Q: The target is an Fe2+-dependent dioxygenase from Bacteroidota: MQQLPSSLLVLPSVLSEAALSEIDVLLPQIPFEDGKNTASGAAREVKHNQQASRTPNAAKQRVQEIVFAALAQHPVVKMAFMPKAILPPVISRYSNGNTYGWHTDSPIMSDGGQTIRVDLSATLFLSQPETYTGGELVIHTPTGFVPFKGKKGDVVIYPTTRLHCVNPVTEGERVAAVTWMQSFIKDTGQRELIFQLKSVEESVGSRDPLSTEHLLLQQVYANLVRMWSEV

The starting design is a 76-residue minibinder: FEYIDELFKKYPDLSVFQIYNRAYQRFYEENRDSPDFKKLLREFFKEFRRQFKKYRGGKGMTPEEFTFDAFLKSLM

Predicted structure:
């Protein structure tokens, strides 16, 4: 088993080169505004960045669609997190000492038409890491602090239960798409077990698709999803 | 950087995350246009860590505070 599921997942190249090239053409057409405009409570007080304006914009909408499709169709995202809903992404931009101080995300969010329980946060990197200084996404876990500064097109997905920050960007510009997801499976531990079980089921199925073991694994998987999912 | 000392004195019950957030906000507001920003930022992290250890102590640190000290070292 080369990759075990964890509460924190880094997926390389979730955005294709073609998708990134299209995004690069679109980004200059998007107006940016103070990032505090989309934050509330304690998060607002520590948010020092820019984000794509909330005003309707065709280029922004197209970037959001590309990001949404990449996450929604990704086989590992589907298997590990079982997303029920993915919010329209927020495009963030950090420069000149911009940072996002230590916070947790809102536990409930609305996209104007639907309210979701926020189970997961996702950050898709839209800048090459060598083009800016600082800007690590840092997640506090029980065993320490885990920094992430991914390649352009990578995603980090993590439970919204964690304190996190973005370190100050002192040179260059960090652009990222940030979104939130509700899973069919509310509990992080249950999601990990289901992902491990599905991985084993697929491994057995690839070697012996007609085996009794494969059929029983499929049954257990389906029954656990029925027992634990919330639709 | 005298405000860092003041924050630790004034808020003995706030978590180190909250004090860090307030300290950085003040630092940013005062220094955002400085041509020496990067140099001042390194000095800010050093001084913040010094004051953090002064008021919260490594020997008496909670597990959270111990891991936060490691985070601060990574920024320096």

How does it sit?

A: Every structure and binding outcome here is computed, not measured. The binder's Phe17, Tyr20 and Asn21 in helix 2, with Phe68 and Phe71 in helix 4, gather around Trp102 in a target loop. Helix 4 also covers target Phe145, while helix 3 lies against target Pro168, Thr170 and Glu171. Each step swaps binder residues in the parent, the best design so far.

Q: Phe45Asp replaces a helix 3 ring resting on target Pro168. Is it predicted to strengthen or weaken binding?

A: It is predicted to weaken it, and the variant has no reliable placement. A charged carboxylate is probably a poor partner for proline's nonpolar ring.

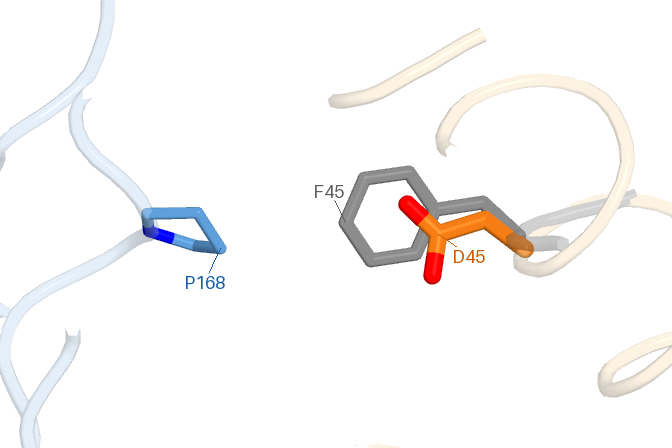
Phe45Asp overlaid on the parent's pose near target Pro168, with the old side chain gray, the new orange and target residues blue. Each close-up shows one of several predicted models, with close polar atoms joined by dashes; only those that persist from model to model count as bonds in the text.

Q: Lys38 touches target Thr170 and forms a salt bridge with Glu171; Phe68 meets target Trp102 and Phe145. How would Lys38Tyr with Phe68Val change engagement?

A: Predicted engagement weakens greatly, with no dependable pose. Losing the charge pair, the aromatic packing or both could be responsible.

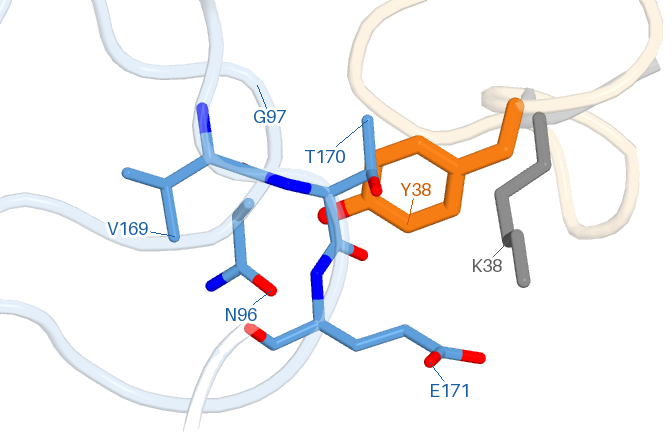
Lys38Tyr overlaid on the parent's pose near target Thr170 and Glu171.

Q: Leu75 in helix 4 only grazes target Asn167. Is Leu75Lys a stronger or weaker binder than the parent?

A: Weaker, in the prediction, and its position is uncertain. So faint a contact does not explain the loss.

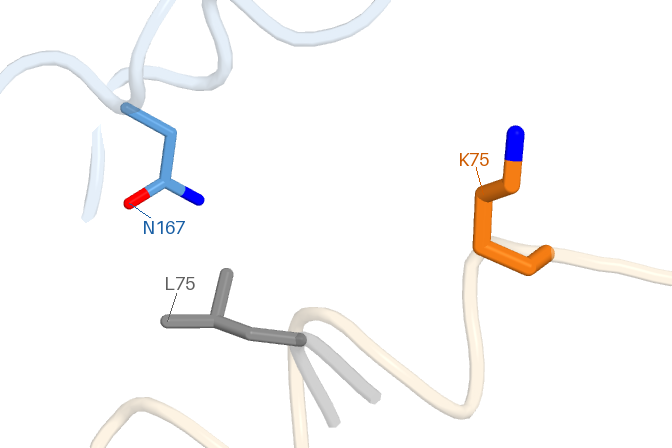
Leu75Lys overlaid on the parent's pose near target Asn167.

Q: Tyr20 leans on target Trp102. Would Tyr20His hurt the binder's grip?

A: Yes, the predicted grip is far weaker, and no clear pose emerges. Histidine's smaller, more polar ring may cover the tryptophan poorly.

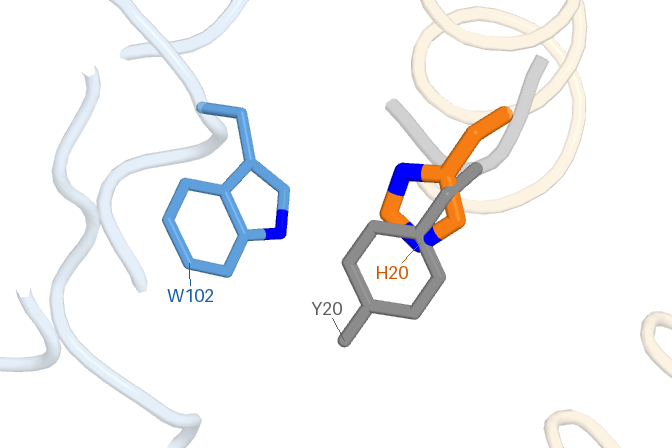
Tyr20His overlaid on the parent's pose near target Trp102.

Q: Phe17 touches target Trp102, His140, Phe145 and Leu163; Phe71 touches target Trp102, Val138 and Phe145. Does Phe17Pro with Phe71Tyr do anything to binding?

A: Yes, it sharply weakens predicted binding, leaving no trustworthy pose. Altering both rings around Trp102 may be more than this parent tolerates, but neither swap can be singled out. The starting design remains the parent.

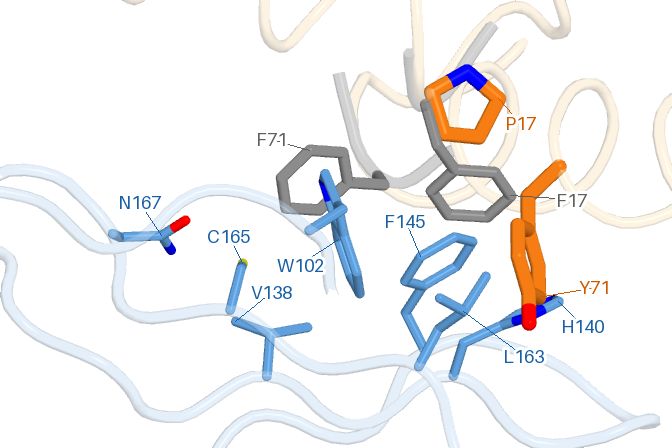
Phe17Pro and Phe71Tyr overlaid on the parent's pose near target Trp102, Val138, His140 and Phe145.

Q: Thr67 in helix 4 sits against target Gly144 and Phe145. Is Thr67Gln predicted to strengthen or weaken binding?

A: It is predicted to strengthen it greatly, and this becomes the parent. Gln67 keeps that packing and hydrogen-bonds to target His140 and the backbone of Pro142, while binder Leu75 settles against target Asn167. The longer side chain probably reaches polar partners that threonine cannot.

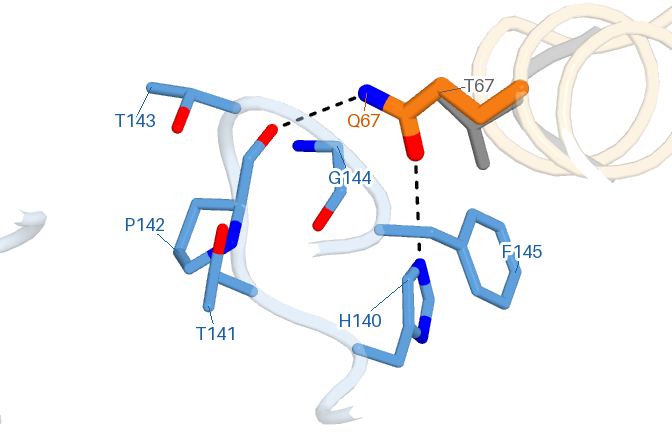
Thr67Gln with target His140, Pro142, Gly144 and Phe145.

Q: Tyr24 in helix 2 hydrogen-bonds to the target's Gly97 backbone and lies on its Thr99 and Pro168. How would Tyr24Ile change engagement?

A: It weakens modelled engagement. Ile24 finds no lasting contact, and binder Gln25 leaves target His48, though binder Leu41 picks up target Pro168. Isoleucine has neither the reach nor the hydroxyl, which likely accounts for the loss.

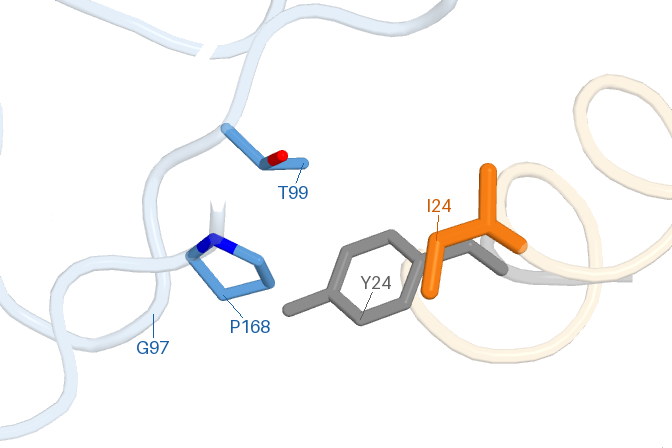
Tyr24Ile with target Gly97, Thr99 and Pro168.

Q: Tyr28 in helix 2 touches target Gly97 and hydrogen-bonds to Asn98, and Lys38 pairs with target Glu171. Is Tyr28Phe with Lys38Glu stronger or weaker than the parent?

A: Neither; it is predicted to be about on par, so the parent stays. Both positions keep their packing, but the hydrogen bond and salt bridge go, Glu38 sits near the like-charged Glu171, and binder Leu75 slips off target Asn167. Those polar links seem to contribute little.

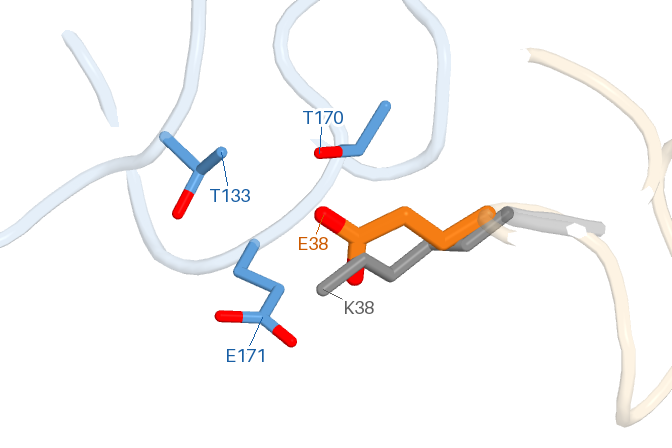
Lys38Glu with target Thr170 and Glu171.

Q: Phe37 in helix 3 rests on target Gly97, and Glu64 in helix 4 on target His140. Would Phe37Ser with Glu64Trp hurt the grip?

A: Yes, binding is expected to weaken. Trp64 still meets His140 and binder Leu41 gains target Pro168, but Ser37 makes no consistent contact. The missing phenyl ring is a plausible cause, though the bulky tryptophan may also matter.

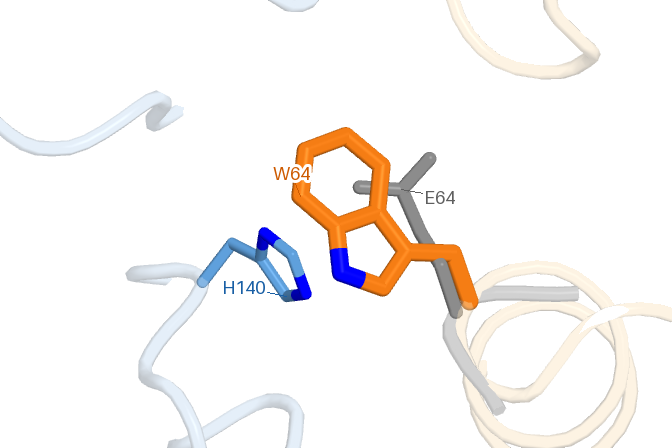
Glu64Trp with target His140.

Q: Phe71 still lies against target Trp102, Val138 and Phe145. Does Phe71Tyr alone do anything to binding?

A: Yes, it strengthens predicted binding and is carried forward. Tyr71 retains those contacts and hydrogen-bonds to target Asn167. Its hydroxyl apparently suits the polar rim of this nonpolar patch.

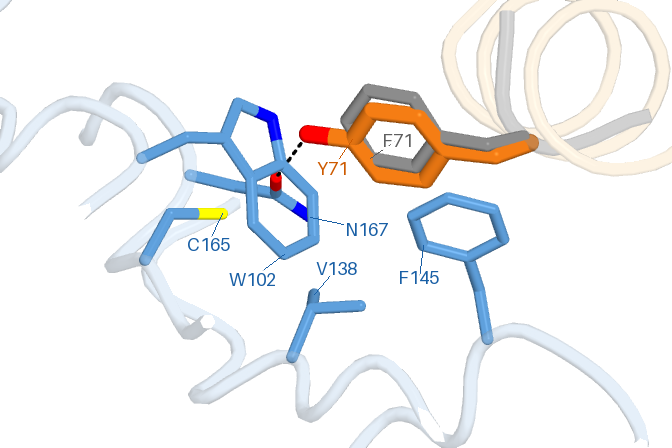
Phe71Tyr with target Trp102, Val138, Phe145 and Asn167.

Q: Asn21 fits against target Val46, Gly101 and Trp102, hydrogen-bonding to the Trp102 backbone. Phe37 touches target Gly97 and Thr170. Is Asn21Ile with Phe37Gln predicted to strengthen or weaken binding?

A: It is predicted to weaken it severely, and the variant cannot be placed with confidence. Isoleucine's side chain cannot make that hydrogen bond, and glutamine lacks the ring; either loss could matter.

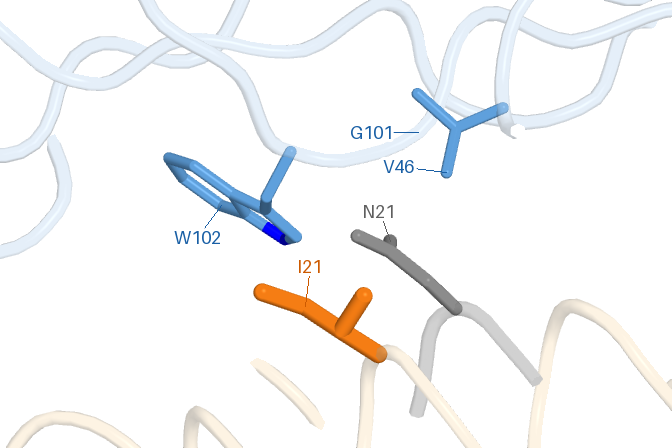
Asn21Ile with target Val46, Gly101 and Trp102.

Q: Phe17 still contacts target Trp102, His140, Phe145 and Leu163. How would Phe17Pro alone change engagement?

A: It strengthens computed engagement and joins the parent. Pro17 touches only Trp102 and Leu163, while binder Gln67 regains its hydrogen bonds to target His140 and Pro142, which vary between predictions. The smaller residue may give Gln67 room. Pro17 and Tyr71 fare badly together alongside Thr67, so their value appears to depend on Gln67.

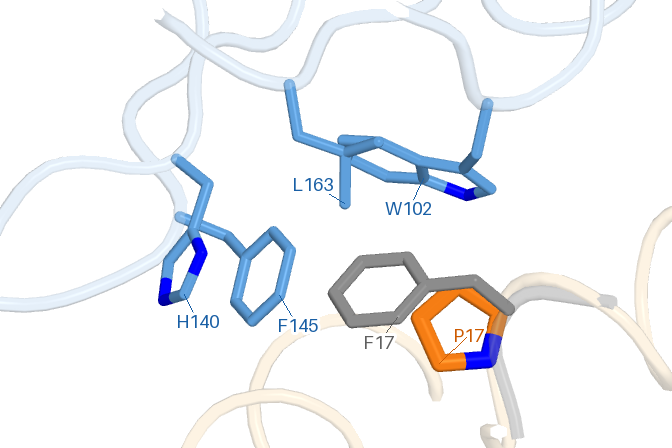
Phe17Pro with target Trp102, His140, Phe145 and Leu163.

Q: Tyr20 rests on target Trp102, and Gln67 bonds to target His140 and Pro142. Is Tyr20Phe with Gln67Leu stronger or weaker than the parent?

A: Far weaker, by prediction, with no settled pose. Leucine cannot form glutamine's hydrogen bonds, a likely cause, although the lost tyrosine hydroxyl may contribute.

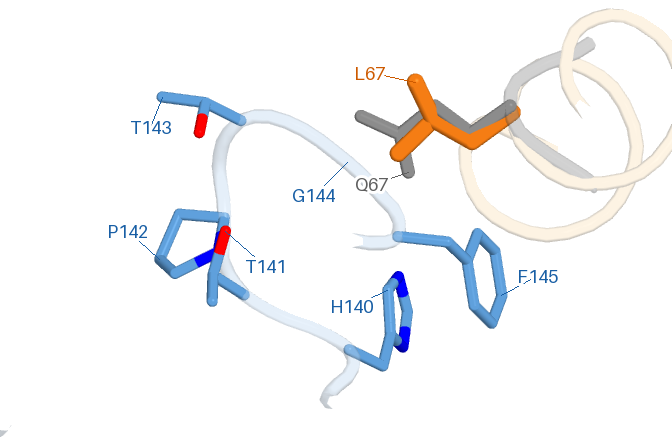
Gln67Leu overlaid on the parent's pose near target His140, Pro142 and Phe145.

Q: Gln25 in helix 2 touches target His48, while Phe66 in helix 4 has no regular target contact. Would Gln25Ser with Phe66Lys hurt the grip?

A: No, the predicted grip improves, and both swaps are kept. Ser25 hydrogen-bonds to target His48 and the Glu45 backbone, binder Tyr28 now meets His48 too, and Lys66 finds no steady partner. The short serine may allow a closer fit, though its effect cannot be separated from that of Lys66.

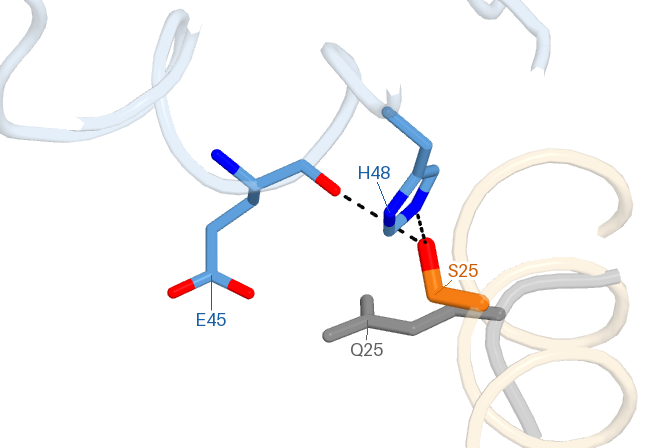
Gln25Ser with target Glu45 and His48.

Q: Asn21 holds the target's Trp102 backbone, and Leu75 just brushes target Asn167. Does Asn21Asp with Leu75Phe do anything to binding?

A: Yes, predicted binding falls steeply. Asp21 keeps asparagine's contacts, and Phe75 lies on target Asn167 and Pro168. Elsewhere, though, Pro17 loses target Leu163, Tyr20 loses target Trp102, and Ser25 loses its bond to target Glu45. A partly buried charge or the larger ring may shift helix 2.

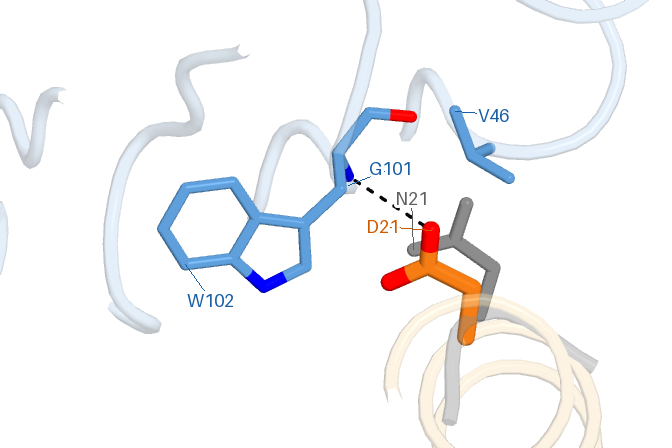
Asn21Asp with target Val46, Gly101 and Trp102.

Q: Which design comes out best overall?

A: The one carrying Phe17Pro, Gln25Ser, Phe66Lys, Thr67Gln and Phe71Tyr. It is predicted to bind far better than the start, with a confidently modelled interface.

Its sequence is: FEYIDELFKKYPDLSVPQIYNRAYSRFYEENRDSPDFKKLLREFFKEFRRQFKKYRGGKGMTPEEKQFDAYLKSLM

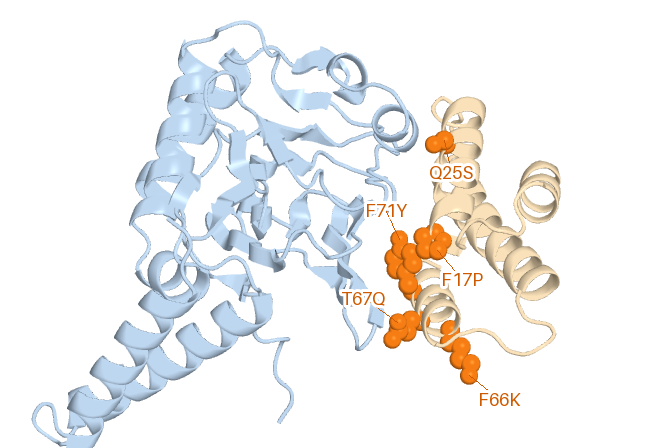
The whole final complex, target pale blue and binder pale orange, with side chains that differ from the start as orange spheres.

Q: What does this target want from a binder?

A: The predictions favor aromatic cover around target Trp102 and Phe145, from binder Tyr20, Tyr71 and probably Phe68. Around that patch they favor neutral hydrogen-bonding side chains of suitable length: Gln67 most clearly, the hydroxyl of Tyr71, and probably Asn21 and Ser25. With Gln67 and Tyr71 present, compact proline is preferred to phenylalanine at binder position 17. Toward target Gly97 and Pro168, they favor keeping the binder's Tyr24, Phe45 and perhaps Phe37, whereas its Tyr28 hydroxyl and Lys38 salt bridge look dispensable.

They disfavor histidine at binder position 20, isoleucine at 24, aspartate at 45 and lysine at 75. Replacing Asn21 or Gln67, or shrinking Phe68, also looks risky, though that evidence comes largely from paired swaps.